How can a small helical protein grip a surface that mixes oily side chains with charged ones? Nonpolar groups favor burial, while charges need water or a partner, and a binder must accommodate both. Here the target is a chalcone isomerase family protein from Shimia, possibly one domain of it, and the binder is a 63-residue minibinder.

Target sequence: MRTKLADTARITALSGLLLLSLLLTGARADVARTGLSNPERLGSVTVRYLGIAIYDAELFTSGGTDFRWQAPMALRLTYRRGFSADQLTDATMTEITRMNGESASDAKLRADLATCYRDVKKGDEITATSQGSNAVSLWLNNRKVCTLNSAGIQKRFFGIWLAPESRMARLSPQLKGK

Starting binder: MNIFFLYELMDKLEEKYAEKNGDEDLEDAIMIAASLIDTGDNGGELDEDDMKLIEKMMEFVDQ

Co-folded model of the target and the binder:
Amino acid sequence: MRTKLADTARITALSGLLLLSLLLTGARADVARTGLSNPERLGSVTVRYLGIAIYDAELFTSGGTDFRWQAPMALRLTYRRGFSADQLTDATMTEITRMNGESASDAKLRADLATCYRDVKKGDEITATSQGSNAVSLWLNNRKVCTLNSAGIQKRFFGIWLAPESRMARLSPQLKGK
Amino acid sequence: MNIFFLYELMDKLEEKYAEKNGDEDLEDAIMIAASLIDTGDNGGELDEDDMKLIEKMMEFVDQ
């Protein structure tokens, strides 16, 4: 009896400790490390395809101030499925072009994104952080992978999730904390 | 066995995409199918959500 009870108690205690460790080891991409001062989350959404979750998105501002174009902001994407760097590049350029039309700067922006993006797998996080209209820094987990420098790039890039012209316009109020 | 099925799914999606000349839902489906194939080719496991995606995309492509 003592051996079986001790074994059961050890298994139960180990399982409880393992669950606590999983809760404590949630090593998320740190939005503050991307340069956004005093980041506070405004909202979050789950982006779905055919009812299946593809990634989660979370919008942050400094001190939780209301969303405004040209203000500092960050978007953290947590992938629930892997994608290649080429797929991320193509998807990003497709959405930017759909919303803004073709631009003479598109070839350079595509080339820059192709060097910025890395393959992602389930659980990887991409954070995009911007201090104003003309730059967006991109981070994979906690490592900076590039900065996009282009006139109006904040609105073009974040517009994928936040602009009224976006395919995700129905989700934008939830991201903004409405 | 499932990897061969994914390549057949991709062929059907690309065929429909060419017929419709740029359907947005087919672009999304092609991207997700390519991601599923990449998982299988790299020895990764397809989880329950992956299997549901495959099932739903097969229904979609057969419409």

All structures and binding outcomes here come from a structure prediction model, with nothing measured. Each trial is compared with the parent sequence, the best design up to that point. Replacements are always in the binder.

Q: What do Asp28Tyr, Met31Ser and Lys56Val do to the starting binder?

A: Predicted affinity falls sharply, and the model cannot place the binder reliably. In helix 2, Asp28 pairs with target Arg167 and Met31 covers target Phe83, Gln87 and Ala91; Lys56, in helix 3, rests on target Leu50 and Ile52. Losing both charge and covering surface may explain the result. The parent sequence stays.

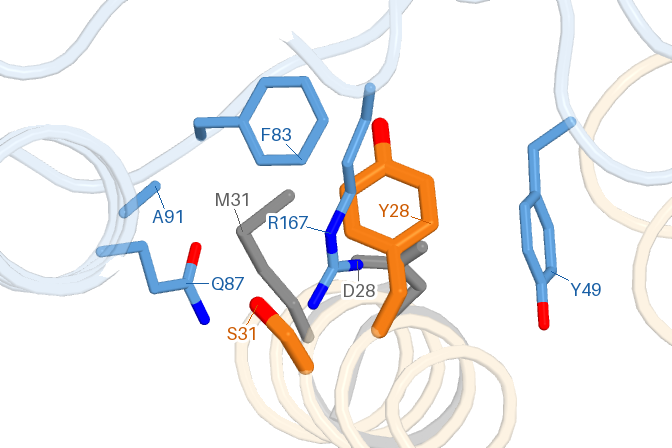
Asp28Tyr and Met31Ser near target Tyr49, Phe83 and Arg167, with old side chains gray, new ones orange and target residues blue. Throughout, dashed lines are the polar contacts of just the one model drawn; only those that persist from model to model count as bonds in the text.

Q: What about Asp28Asn, Ile32Lys and Phe60His?

A: The predicted effect is strongly negative, leaving no dependable complex. Asparagine gives up the charge facing target Arg167, and lysine brings one to where Ile32 meets target Tyr49 and Ile54. Either could be costly, whereas Phe60 only grazes the target. None is kept.

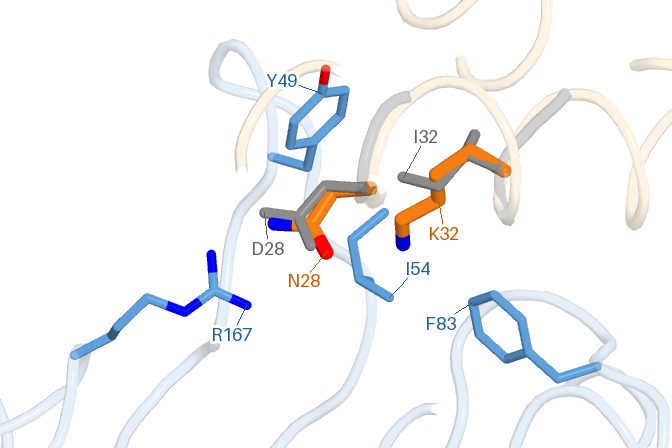
Asp28Asn and Ile32Lys, overlaid on the earlier pose, with target Tyr49, Ile54 and Arg167.

Q: How do Glu24Trp and Leu36Gln fare?

A: The binder is far less likely to bind, by the model, and its position becomes uncertain. Tryptophan cannot reproduce Glu24's salt bridges to target Arg98 and Arg167, and glutamine puts a polar group where Leu36 lies against target Arg81. Both are dropped, with the blame unresolved.

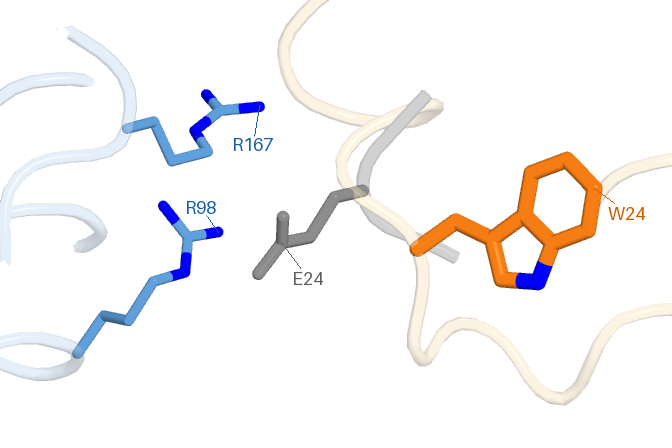
Glu24Trp, overlaid on the earlier pose, with target Arg98 and Arg167.

Q: What happens when Ser35Gln and Asp50Glu each lengthen a side chain?

A: Predicted affinity falls steeply, with no reliable binding mode. Ser35 nestles against target Phe83 and hydrogen-bonds to target Arg81 and Gly82, while Asp50 pairs with that arginine. Longer side chains may not fit this corner, and neither is kept.

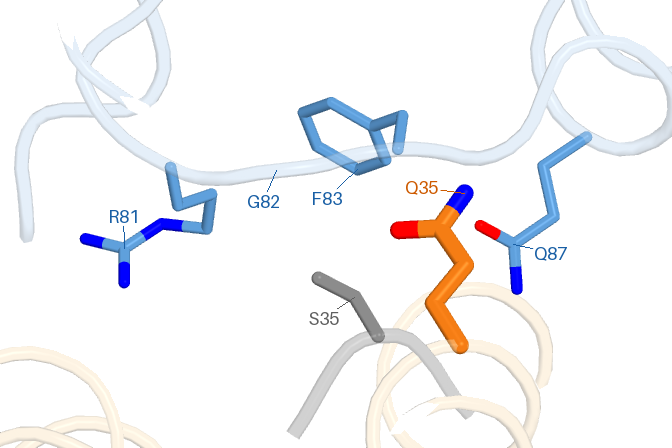
Ser35Gln with target Arg81, Gly82 and Phe83.

Q: What follows from Asp25Arg, Lys52Phe and Leu53Arg?

A: The predicted effect is heavily negative, and the model settles on no arrangement. Asp25 makes a backbone hydrogen bond with target Tyr49, and Lys52 and Leu53 lean on target Ile52. Arginine at 53 plausibly suits that oily patch poorly, though it is not tested alone. All are discarded.

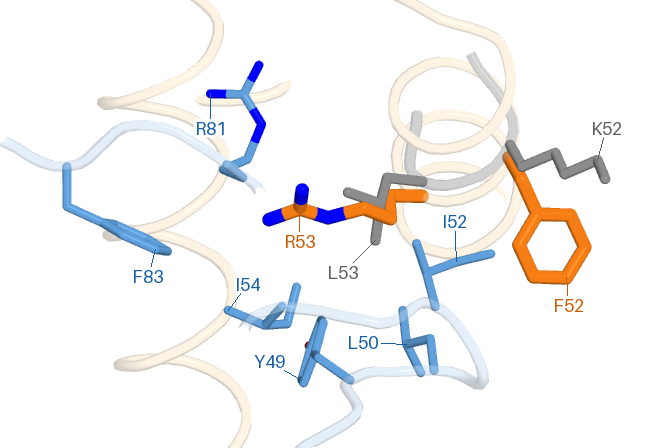
Leu53Arg and Lys52Phe, overlaid on the earlier pose, with target Leu50, Ile52 and Ile54.

Q: Where do Met31Thr and Lys52Tyr lead?

A: Predicted affinity is essentially unchanged. The shorter Thr31 keeps target Phe83 but loses target Gln87 and Ala91, and Tyr52 still meets target Ile52. Elsewhere, binder Leu53 gains packing while Asp47 loses its salt bridge to target Lys122. Gains and losses may cancel, and the parent sequence stands.

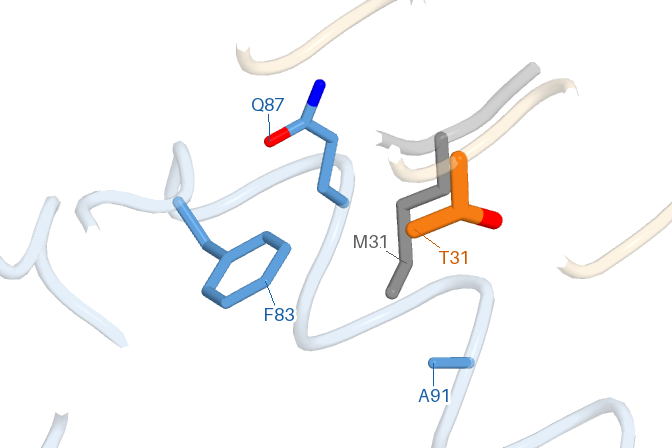
Met31Thr with target Phe83, Gln87 and Ala91.

Q: What do Glu24Pro and Ala29Gly bring to helix 2?

A: Predicted affinity rises sharply. Pro24 rests against target Arg98 and Arg167 without the former salt bridges, and binder Asp25 now pairs with Arg167. Gly29 gives up packing on target Tyr49 but retains the backbone hydrogen bond. Proline may steady the start of the helix, or glycine may make room for the ring. Both enter the parent sequence.

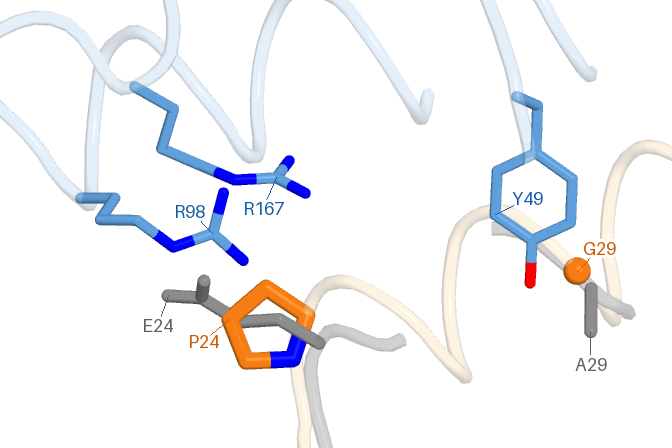
Glu24Pro and Ala29Gly with target Tyr49, Arg98 and Arg167.

Q: How does the model judge Met1Val with Leu36Asn?

A: Binding becomes far less likely, by the model, with no trustworthy placement. Met1 has no lasting target contact, so suspicion falls on Leu36, beside target Arg81. Both amides tried there accompany steep falls, suggesting a need for nonpolar surface. The pair is set aside.

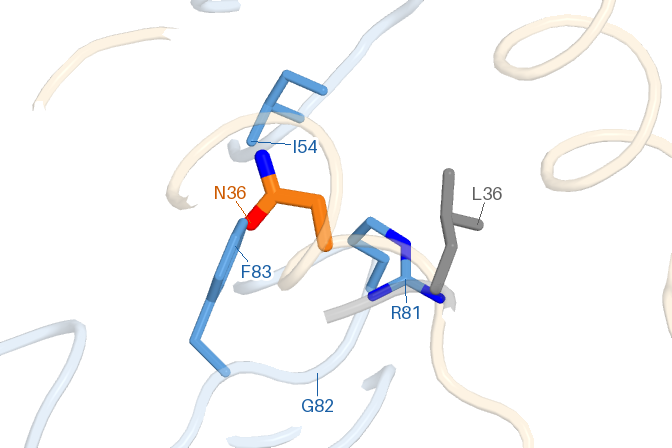
Leu36Asn, overlaid on the earlier pose, with target Ile54, Arg81 and Phe83.

Q: What comes of Asp25Ile, Glu27Lys and Ser35Ala?

A: The predicted effect is positive. Ile25 trades the salt bridge to target Arg167 for packing on target Tyr49, keeping its backbone hydrogen bond. Lys27 lies against target Thr94, where glutamate paired with target Arg98. Ala35 sheds serine's hydrogen bonds but still touches target Phe83. Added nonpolar contact may outweigh the lost polar ones, and all three carry forward.

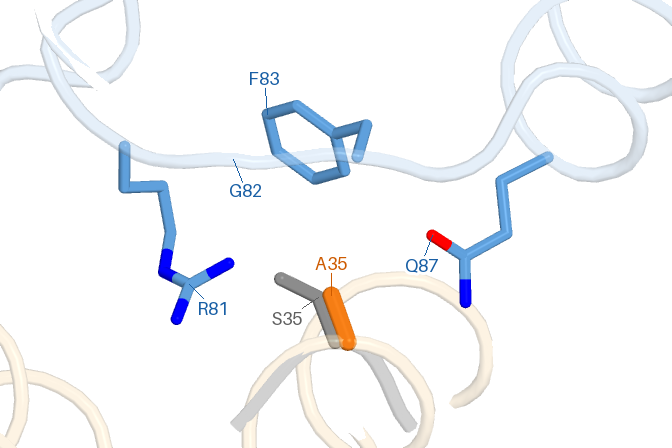
Ser35Ala with target Arg81, Gly82 and Phe83.

Q: What is the effect of Asp47Glu, Leu53Phe and Phe60Ala?

A: Predicted affinity falls a long way, and the binder shifts. In the loop, Glu47 switches from target Lys122 to Arg81. Phe53 exchanges target Ile54 for Leu50, Ala60 loses Leu50, and binder Ile25 and Asp28 slip off target Tyr49. Redistributing bulk along helix 3 may unseat helix 2. None is retained.

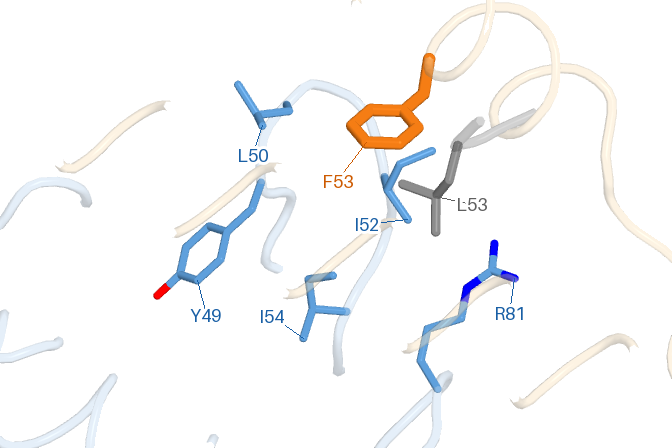
Leu53Phe with target Leu50, Ile52 and Ile54.

Q: And Asp28Gln, Asp47Trp and Lys52Met?

A: Their predicted effect is strongly negative. Gln28 offers target Arg167 a hydrogen bond in place of a salt bridge, and Trp47 hardly reaches target Lys122. Met52 preserves contact with target Ile52, but binder Thr39 loses its hydrogen bond to target Arg81. The two missing charge pairs are the likely cost, and the parent sequence remains.

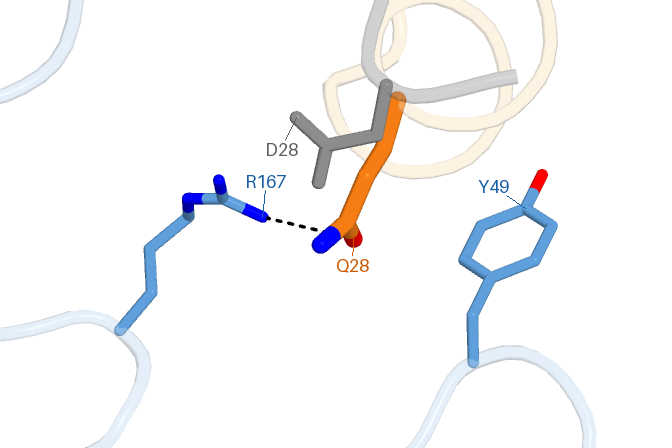
Asp28Gln with target Tyr49 and Arg167.

Q: What do Asp49Ser and Asp50His do in helix 3?

A: The model finds binding much less likely and offers no credible complex. Asp49 only brushes target Ile52, whereas Asp50 pairs with target Arg81, so losing that second carboxylate is the likelier cause. Neither replacement stays.

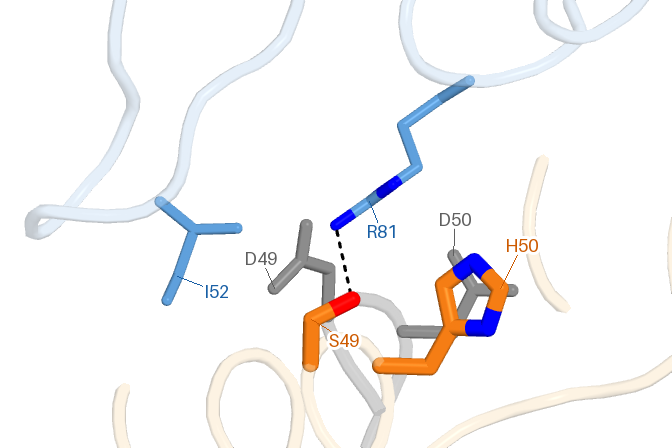
Asp50His and Asp49Ser with target Ile52 and Arg81.

Q: What do two tyrosines, Ala34Tyr and Lys52Tyr, contribute?

A: Predicted affinity falls markedly. Tyr34 skims target Gln87 as alanine does, and Tyr52 keeps target Ile52, while binder Leu53 and Lys56 each lose a contact. These modest changes do not explain so large a fall. The pair is dropped.

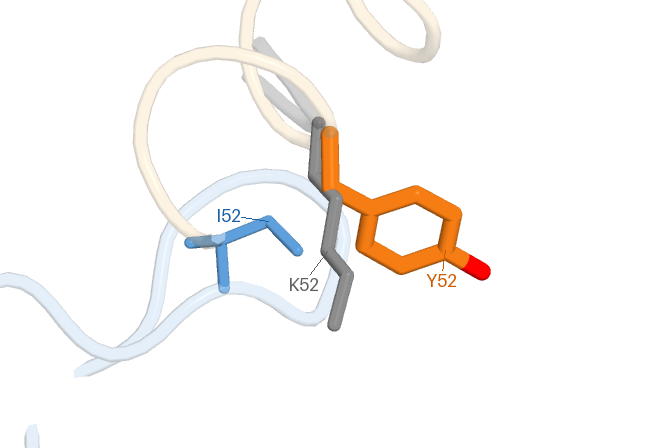
Lys52Tyr with target Ile52.

Q: How does Met31Thr fare alongside Phe60Leu?

A: This design is more likely to bind, by the model. Thr31 keeps target Phe83 and Gln87, while Leu60 touches target Leu50 more lightly than phenylalanine. Binder Asp38 gains a hydrogen bond to Gln87 and Asp49 packs against target Ile52, though Leu36 and Lys56 each lose a contact. Smaller side chains may let the helices settle differently. Both join the parent sequence.

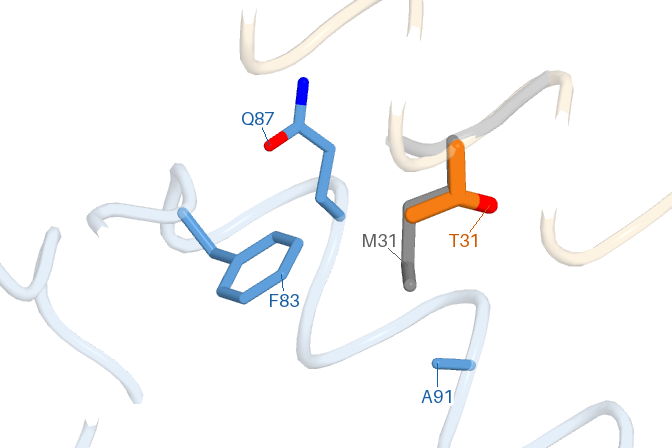
Met31Thr with target Phe83, Gln87 and Ala91.

Q: What results from Ala35Tyr and Lys56Arg?

A: The predicted effect is sharply negative. Tyr35 adds contact with target Gly82, and Arg56 hydrogen-bonds to the backbone of target Leu50. Yet binder Ile32 leaves target Phe83, and Asp38 and Thr39 lose their hydrogen bonds. The large ring probably displaces its neighbors. Neither is adopted.

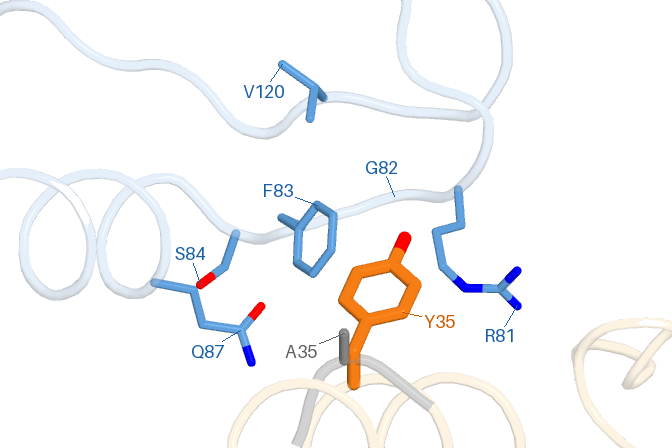
Ala35Tyr with target Arg81, Gly82, Phe83 and Gln87.

Q: What about Ala35Glu, Asp50Trp and Leu60Val?

A: Predicted affinity falls steeply, and no reliable placement survives. Glutamate may crowd the space beside target Phe83, and tryptophan removes the charge facing target Arg81. Leu60 has little target contact to lose. The parent sequence is unchanged.

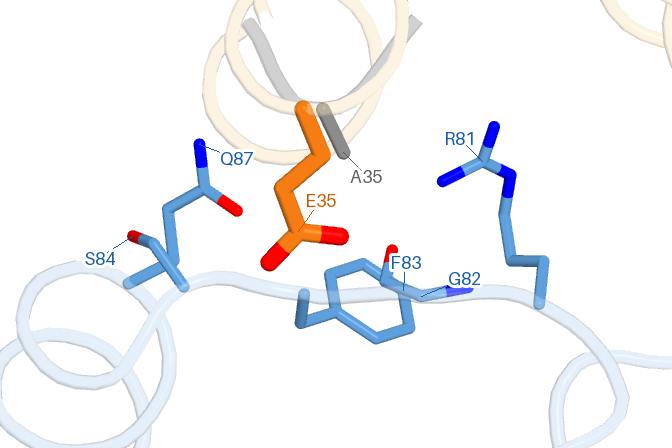
Ala35Glu, overlaid on the earlier pose, with target Arg81, Gly82 and Phe83.

Q: How do Lys27Ser, Ile32Val and Leu53Met compare?

A: The binder is less likely to bind, by the model. Ser27 loses the salt bridge that lysine now makes with target Asp90, Val32 no longer reaches target Phe83, and Met53 swaps target Ile54 for Tyr49. Binder Asp47 also parts from target Lys122. Any of these could contribute, and no replacement is kept.

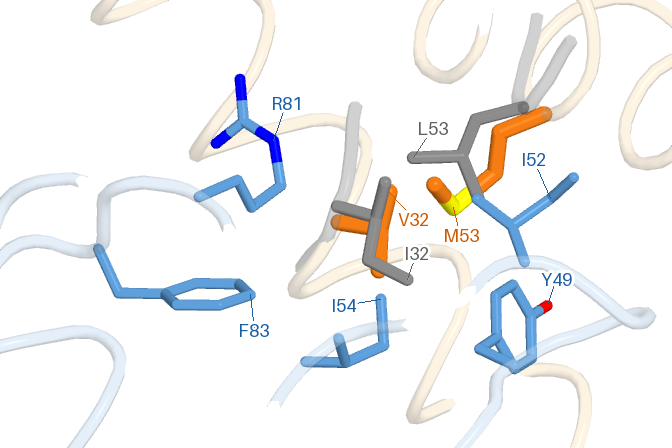
Leu53Met and Ile32Val with target Tyr49, Ile52, Ile54 and Phe83.

Q: What does Ile32Val do together with Met57Ser?

A: Predicted affinity falls. Val32 again holds target Tyr49 but misses Phe83, and Ser57 lacks methionine's packing on Tyr49. Thinner cover over these two rings is a reasonable explanation. The parent sequence stays.

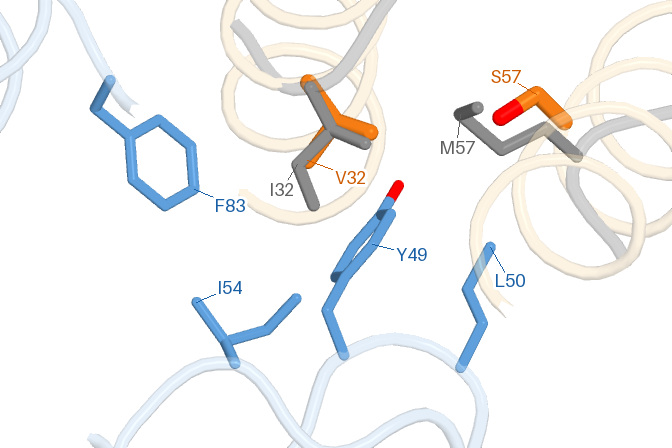
Ile32Val and Met57Ser with target Tyr49, Leu50 and Phe83.

The best design overall carries Glu24Pro, Asp25Ile, Glu27Lys, Ala29Gly, Met31Thr, Ser35Ala and Phe60Leu. Its predicted affinity is far above that of the starting binder, and the model is confident of its interface.

Final binder: MNIFFLYELMDKLEEKYAEKNGDPILKDGITIAAALIDTGDNGGELDEDDMKLIEKMMELVDQ

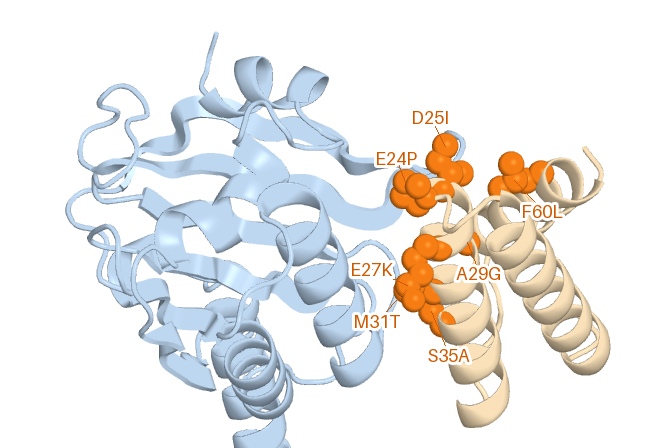
The whole final complex, with the target pale blue, the binder pale orange and side chains that differ from the start as orange spheres.

What, then, does this target want? Since replacements always come in groups, individual preferences are inferred. The predictions favor nonpolar cover for target Tyr49 from binder Ile25, Ile32 and Met57, with Gly29 offering a backbone hydrogen bond and Pro24 resting on target Arg167. Target Phe83 suits compact Thr31 and Ala35 plus the full reach of Ile32, while target Ile52 and Ile54 suit Leu53.

Around this core, the predictions favor binder aspartates at 28, 47 and 50, facing target Arg167, Lys122 and Arg81 respectively, and Lys27 facing target Asp90. Binder Asp38 and Thr39 add hydrogen bonds to target Gln87 and Arg81. In the binder, the predictions disfavor replacing those three salt-bridging aspartates, even with glutamate at 47 or 50, as well as long or bulky side chains at 35, amides at 36, positive charge at 32 or 53, and shorter side chains at 32 or 57.